The target is a DinB superfamily protein from Actinomycetes.

Target sequence: MDDTKATLARYLRAQRDALRWKLDGVSERDARMPMTGTGTNLLGLVKHVASVSVEYLGDCVGRPFGEPMPWLADDAEDNADMWAGPDETMDDVLALWDRAWAHIDATIEALPLDAPARVPWWGEEETTLERLLVHLIAEVARHAGHADIVRETIDGAVGLRDGVSNLPGGDASWWAAYVARLRAVAEASGR

Starting minibinder: MTQEELLARMPYRKRRQFQDALDQLYLNEPEDSPGSAAERAERRLARAVEIFRKQYPEYMAEVER

Computed backbone of the complex, before any changes:
């Protein structure tokens, strides 16, 4: 029988696994490639999510992660947490991901939902592990959605998780016709 | 000082934390909070500045100069 903590943990794990899965089968070049005018890229999404998630479900609950993350320092350059720089390999980022989520999993196991938490920039009032779990589910799910679109833009790969898609069946010809129809309607709008 | 002017003066990490603080104030705002949407937004901004002055006083002194 599941309880609330187990449910929240399962939802969080599903979102983190979906995001991580979007790097499977992607070259390092493509993982780094900025796919939007604001630089959104798969490897950066993974680095960002690992970093901020372990800050909330580590440091903010009194269980410091203990590893330096200079891309989160006050003197870090703009968007330092949103991409892996030239001295950071894809393997470095994926190893950080694994260590961060191992720490987060240990935190969830160790603490009850009403365990006190404090996020310094939220103010002096305490919050709870439960509130941070909800916050993080939303954070990770949003970035998983970003990764879905970025991955499709790179190589057309889609899906909610390995082996699961919410898309209608259709061959490449069906999709090309569908997109062409959408484009035609969009281009005709505003006349 | 407007929100846009304040954010432009913040180093990156603090700018991200400030925006997160604003979002949390929005999510936690009581349904019966008085005033127009604009007045409520102004109060949230003032509260976030107050939090940051208290939590990061040396930094905020530079930003607000």
């Amino acid at each position: 029988m599941d309880d609330t903590k187990a449910t929240l943990a399962r939802y969080l794990r599903a979102q983190r696994d979906a995001l991580r899965w979007k790097l499977d089968g992607v070259s390092e070049r493509d993982a780094r490639m900025p796919m939007t005018g604001t630089g959104t890229n798969l490897l950066g999404l993974v680095k960002h999510v690992a970093s901020v998630s372990v800050e909330y479900l580590g440091d903010c609950v009194g269980r410091p992660f203990g590893e330096p993350m200079p891309w989160l320092a006050d003197d870090a350059e703009d968007n330092a947490d949103m991409w892996a720089g030239p001295d950071e390999t894809m393997d470095d980022v994926l190893a950080l991901w694994d260590r961060a989520w191992a720490h987060i999993d240990a935190t969830i196991e160790a603490l009850p939902l009403d365990a006190p938490a404090r996020v310094p920039w939220w103010g002096e009032e305490e919050t709870t592990l439960e509130r941070l779990l909800v916050h993080l589910i939303a954070e990770v799910a949003r970035h998983a959605g970003h990764a879905d679109i970025v991955r499709e833009t790179i190589d057309g790969a889609v899906g909610l998780r390995d082996g699961v898609s919410n898309l209608p069946g259709g061959d490449a010809s069906w999709w090309a016709a569908y997109v062409a129809r959408l484009r035609a309607v969009a281009e005709a709008s505003g006349r | 000082m407007t929100q846009e002017e304040l954010l432009a003066r913040m180093p990156y990490r603090k700018r991200r934390q400030f925006q997160d603080a604003l979002d949390q104030l929005y999510l936690n705002e009581p349904e019966d909070s008085p005033g127009s949407a604009a007045e409520r937004a102004e109060r949230r901004l003032a509260r976030a500045v107050e939090i940051f002055r208290k939590q990061y006083p040396e930094y905020m002194a530079e930003v607000e100069r």

All structures and outcomes here were computed, and none was measured in a laboratory.

## Round 1

Predicted binding after R13K + N28F was stronger. On the binder's second helix, K13 kept the salt bridge to target E55 and the contact with L72, but lost arginine's hydrogen bond to the L72 backbone and its contact with A73. F28 lay against target R131, where asparagine had made a hydrogen bond. An aromatic ring can pair well with arginine, which may have helped. This design became the reference.

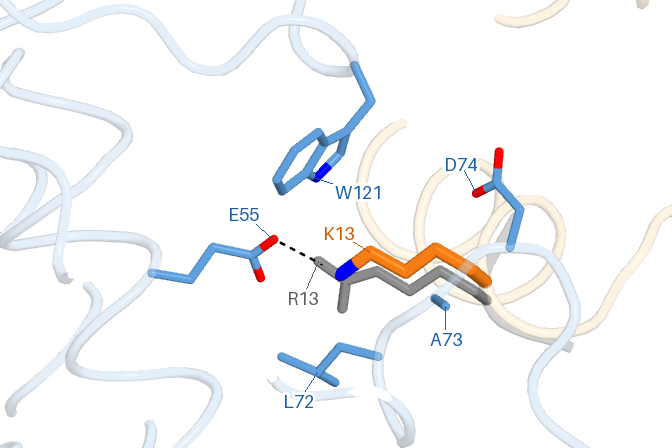
R13K near target E55, L72 and A73, with the old side chain gray, the new one orange and target residues blue. Only one of the repeated predictions is pictured each time, with dashes for its possible hydrogen bonds; the text follows the consensus of the predictions, so the two can differ.

## Round 2

With F28Y + I51P, modelled affinity fell sharply. Y28 stayed against target R131 and added a hydrogen bond. In the binder's third helix, I51 had touched target W121, W122 and G123, and proline lost W122. Proline also disrupts helices, making it the likelier culprit.

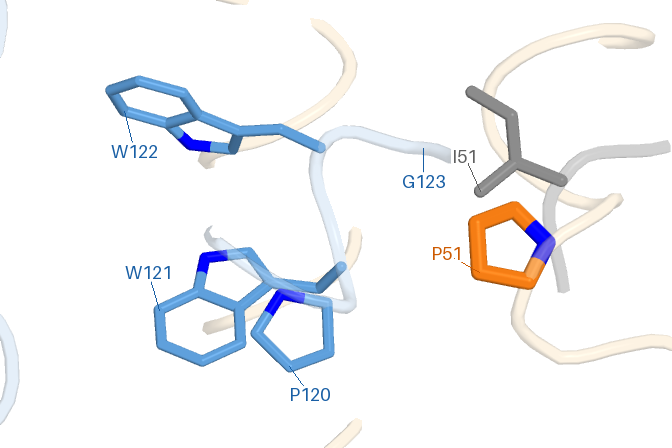
I51P beside target W121, W122 and G123.

## Round 3

The binder was changed by K14V + R16F + D20E, and a large impairment of binding was predicted. V14 and F16 gave up salt bridges to target D74 and D81, and the new ring only grazed target H48 and V52. E20 kept hydrogen bonds to target Y56, W121 and W122 and added H135, so the lost charge pairs seemed the likelier cause.

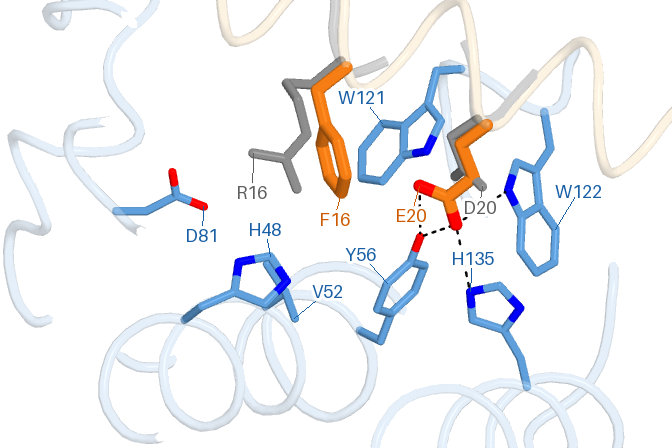
D20E and R16F among target H48, V52, Y56, D81, W121 and W122.

## Round 4

Computed binding after R16P + Q55K was much weaker. R16 had paired with target D81, while Q55 had hydrogen-bonded to target R118 and touched P120. The new complex was too uncertain to read, but a proline within the second helix and a lysine near a target arginine were both plausible liabilities.

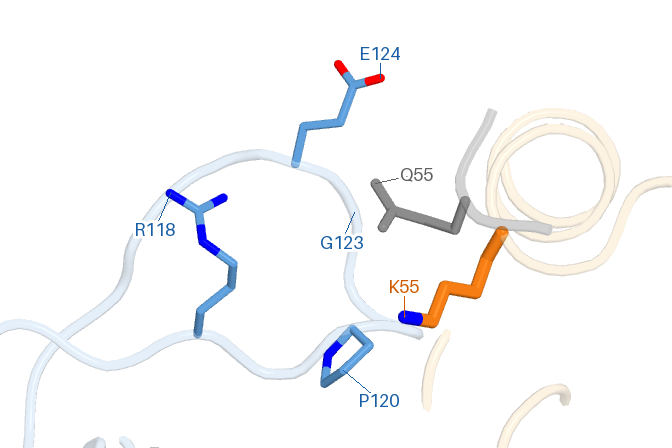
Q55K near target R118 and P120.

## Round 5

When R15Q + D20I + Y56L were made, expected affinity dropped steeply, and no reliable binding arrangement emerged. The swaps removed the charge facing target D78 and the carboxylate that bonded to target Y56, W121 and W122. The binder's own Y56, in a loop, had only brushed the target, so the first two losses probably mattered more.

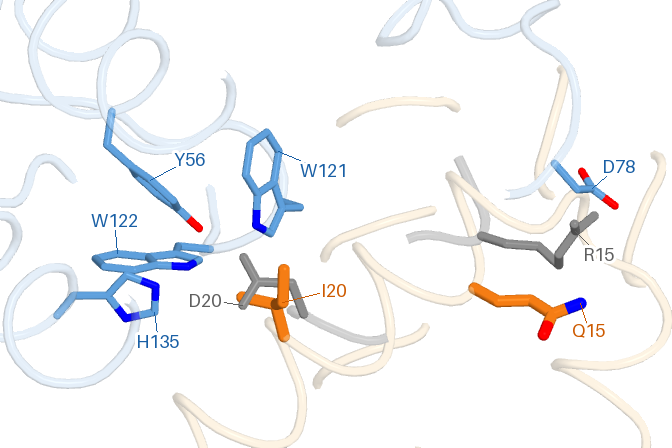
D20I and R15Q with target Y56, D78, W121 and W122.

## Round 6

K13I + F52W had essentially no net effect on predicted binding. I13 still touched target L72 but lost the E55 salt bridge. W52 stayed against target W121 and added a hydrogen bond to its backbone, while binder I51 lost its contacts. Gains and losses may have cancelled, and the reference stayed.

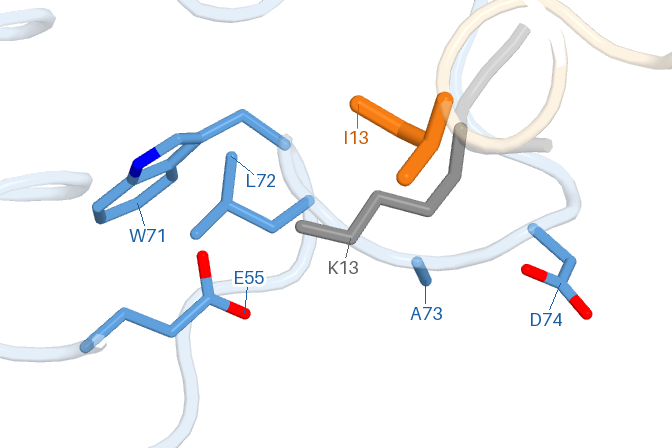
K13I near target E55 and L72.

## Round 7

Modelled binding after Y12L + K13N + I51M was far weaker, with no dependable placement of the binder. Y12 had rested along target D78, N79 and D81, hydrogen-bonding to the last two, which a leucine side chain cannot do. K13's salt bridge and I51's branched shape disappeared too, so the blame could not be assigned.

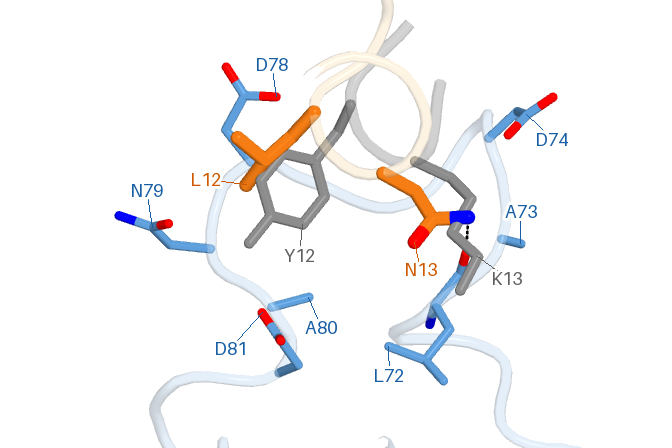
Y12L and K13N beside target L72, D78, N79 and D81.

## Round 8

With F52L + K54A + Q55I, predicted affinity plunged. All three sat in the binder's third helix, where F52 had met target W121, K54 had skimmed E124, and Q55 had reached R118 and P120. Changing them together may have unsettled this patch, but the model was too uncertain to show how.

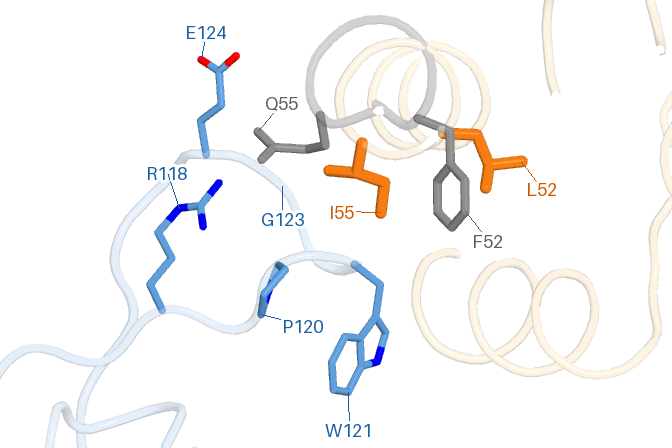
Q55I and F52L near target R118, P120 and W121.

## Round 9

The binder received K13N + F28E + F52L, and impaired binding was predicted. N13 traded the salt bridge with target E55 for a hydrogen bond to the L72 backbone, and L52 lost steady contact with target W121. E28 formed a salt bridge with target R131, but that new charge pair did not rescue the combination.

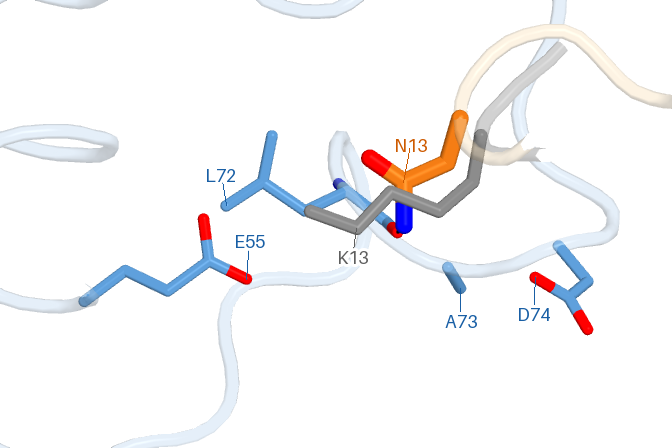
K13N near target E55 and L72.

## Round 10

Computed binding after Q3L + K13R was about the same. Position 3, in the binder's first helix, had no lasting target contact either way. R13 met target E55 and L72 just as lysine had. The two basic residues looked interchangeable, suggesting that N28F had supplied the gain in round 1.

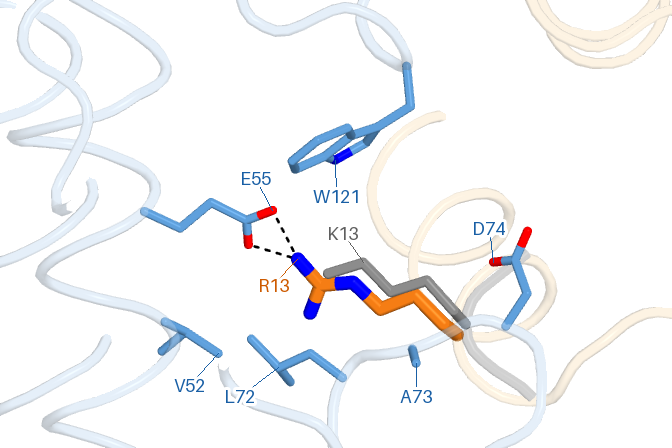
K13R beside target E55 and L72.

## Round 11

When P11G + D20E + Q24H were made, expected affinity climbed. E20 kept hydrogen bonds to target Y56 and W121 but let go of W122. H24 stayed against target W122 without glutamine's bonds to R131 and H135.

The gains lay next to G11, in the loop before the second helix. Binder Y12 formed backbone hydrogen bonds with target D74 and reached A76, although a Y12 bond to target N79 and K14's salt bridge were lost. Flexible glycine may have let the backbone settle closer, but no swap was tested alone. All three entered the reference.

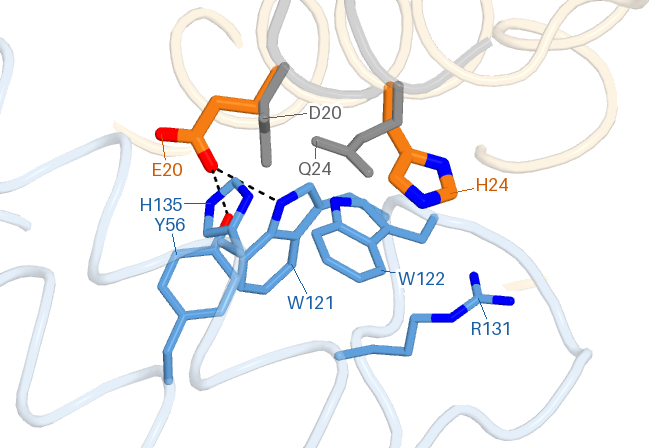
D20E and Q24H with target Y56, W121, W122, R131 and H135.

## Round 12

R16E + E20L + F52N brought a severe predicted loss of binding and left the binder's position unresolved. R16E put a negative charge where arginine had paired with target D81, probably causing repulsion. L20 could not hydrogen-bond to target Y56 or W121, and N52 replaced the ring that had lain against W121.

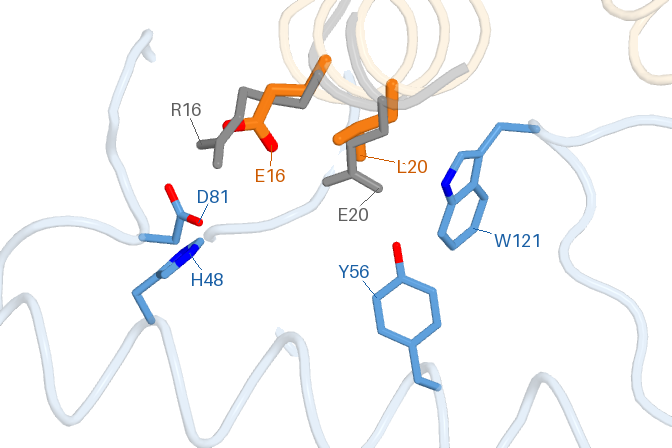
E20L and R16E near target Y56, D81 and W121.

## Round 13

Modelled binding after Y26R + Q55A was about unchanged. Neither residue at binder position 26 engaged the target steadily, and alanine touched target P120 as glutamine had, suggesting that a small side chain sufficed. Elsewhere, binder K14 and R47 gained salt bridges to target D74 and E124, while binder Y12 and Y59 each lost a hydrogen bond to D74. Neither swap was kept.

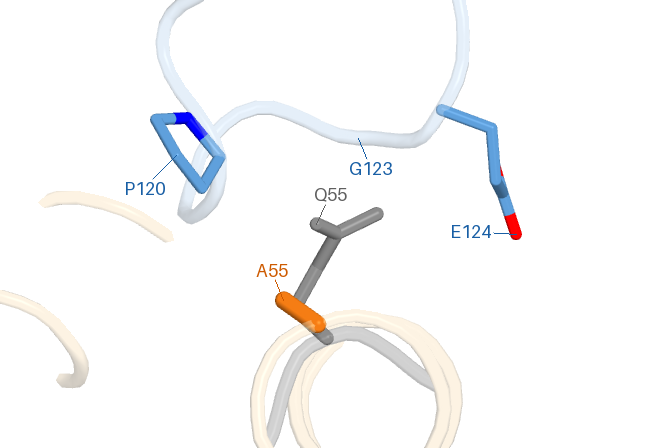
Q55A beside target P120.

## Round 14

With K13R + R15H + I51L, predicted affinity fell a long way. R13 kept its salt bridge and added contact with target A73, but H15 lost the pairing with target D78. L51 touched only target G123, leaving both tryptophans, and binder Y12 lost its backbone bonds to target D74. Since K13R had seemed neutral earlier, the other swaps were more suspect.

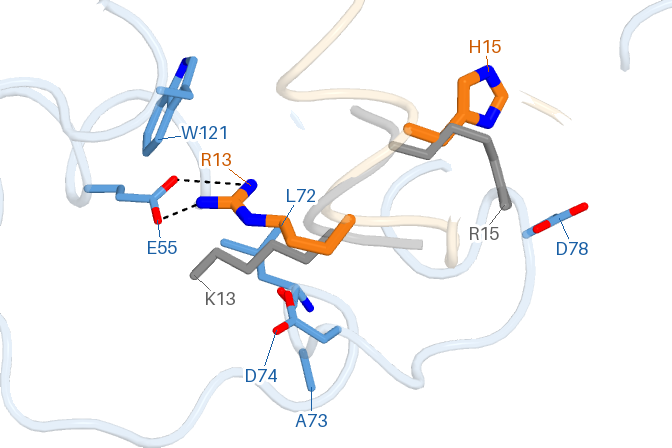
K13R and R15H near target E55, L72, D74 and D78.

## Round 15

The binder was changed by K13R + E20L + Y59I, and computed binding suffered. R13 preserved the salt bridge to target E55. L20 touched target W121 but lost the hydrogen bonds to it and to target Y56. In the binder's fourth helix, I59 abandoned tyrosine's hydrogen bond and contact with target D74. These polar losses probably outweighed the bonds that binder G11 and K14 gained to D74.

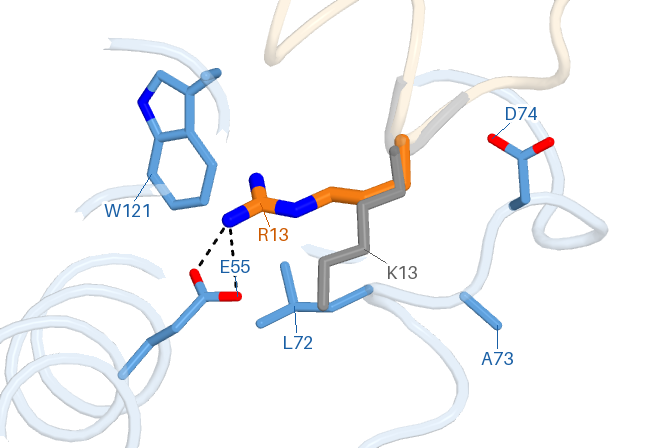
K13R with target E55, L72 and D74.

## Round 16

Predicted binding after A21S + F52L + Q55A was stronger. Binder A21 had scarcely reached target W121, whereas serine hydrogen-bonded to its backbone. L52 only brushed that tryptophan, but binder E20 now lay against it, and A55 kept contact with target P120. At target D74, binder K14 regained its salt bridge while Y12 and Y59 each lost a hydrogen bond.

The serine was a plausible source of the gain, though it was never isolated. F52L had also appeared in two losing rounds, a reminder that a combination says little about each member. This design became the reference.

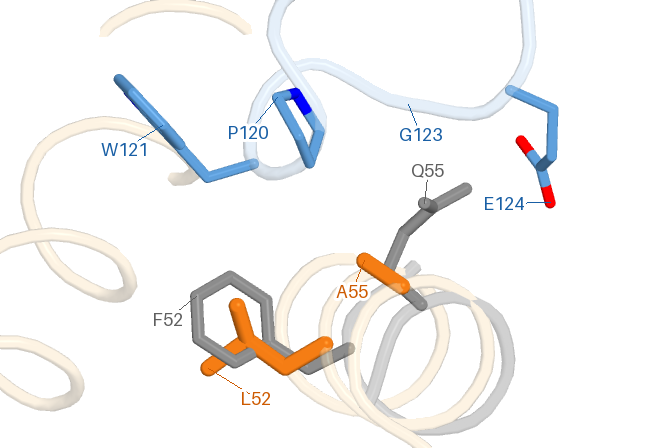
Q55A and F52L near target P120 and W121.

## Round 17

When K14V + E20A + L52I were made, expected affinity declined. V14 kept a backbone hydrogen bond to target D74 but lost the salt bridge, and A20 lost the hydrogen bonds to target Y56 and W121. Binder K13 also let go of target E55 and L72. Closer contact between I52 and target W121, and restored bonds from binder Y12 and Y59 to D74, apparently could not compensate.

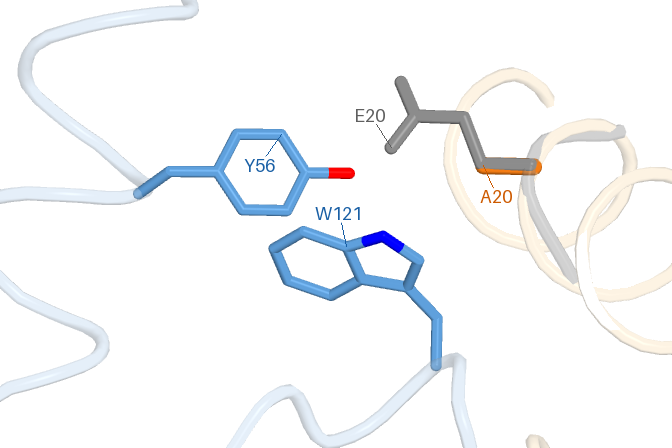
E20A beside target Y56 and W121.

## What the predictions favor

The best design was the round 16 reference, carrying P11G + R13K + D20E + A21S + Q24H + N28F + F52L + Q55A. It had a confidently modelled interface and far better predicted binding than the start.

Final minibinder: MTQEELLARMGYKKRRQFQESLDHLYLFEPEDSPGSAAERAERRLARAVEILRKAYPEYMAEVER

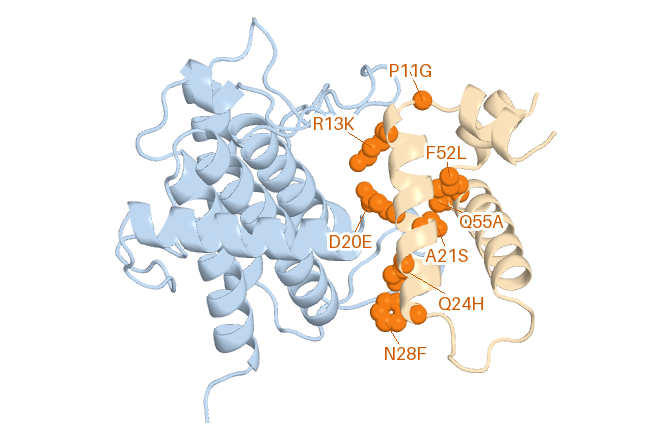
The final complex, with the target pale blue, the binder pale orange and side chains that differ from the start as orange spheres.

The predictions favored a basic stretch facing the target's acidic residues: binder K13 or R13 at E55, K14 at D74, R15 at D78 and R16 at D81. Of these, only position 13 lost its charge without an overall penalty. Beside them, the best design had a flexible G11, with Y12 lying along the target's loop from D74 to D81.

Around the target's tryptophans, the predictions favored a carboxylate at binder position 20 to bond with target Y56 and W121, a small hydroxyl at 21 for the W121 backbone, and isoleucine at 51 against W121, W122 and G123. Binder H24 against target W122, F28 against R131, K54 at E124, a small A55 at P120 and Y59 at D74 completed the interface, while position 52 tolerated several hydrophobic residues.

The changes to avoid were prolines within the contacting helices, loss of charge at binder positions 14 to 16, a nonpolar residue at 20, and replacement of Y12 or I51. Each appeared only in designs predicted to bind more weakly, though always alongside other swaps.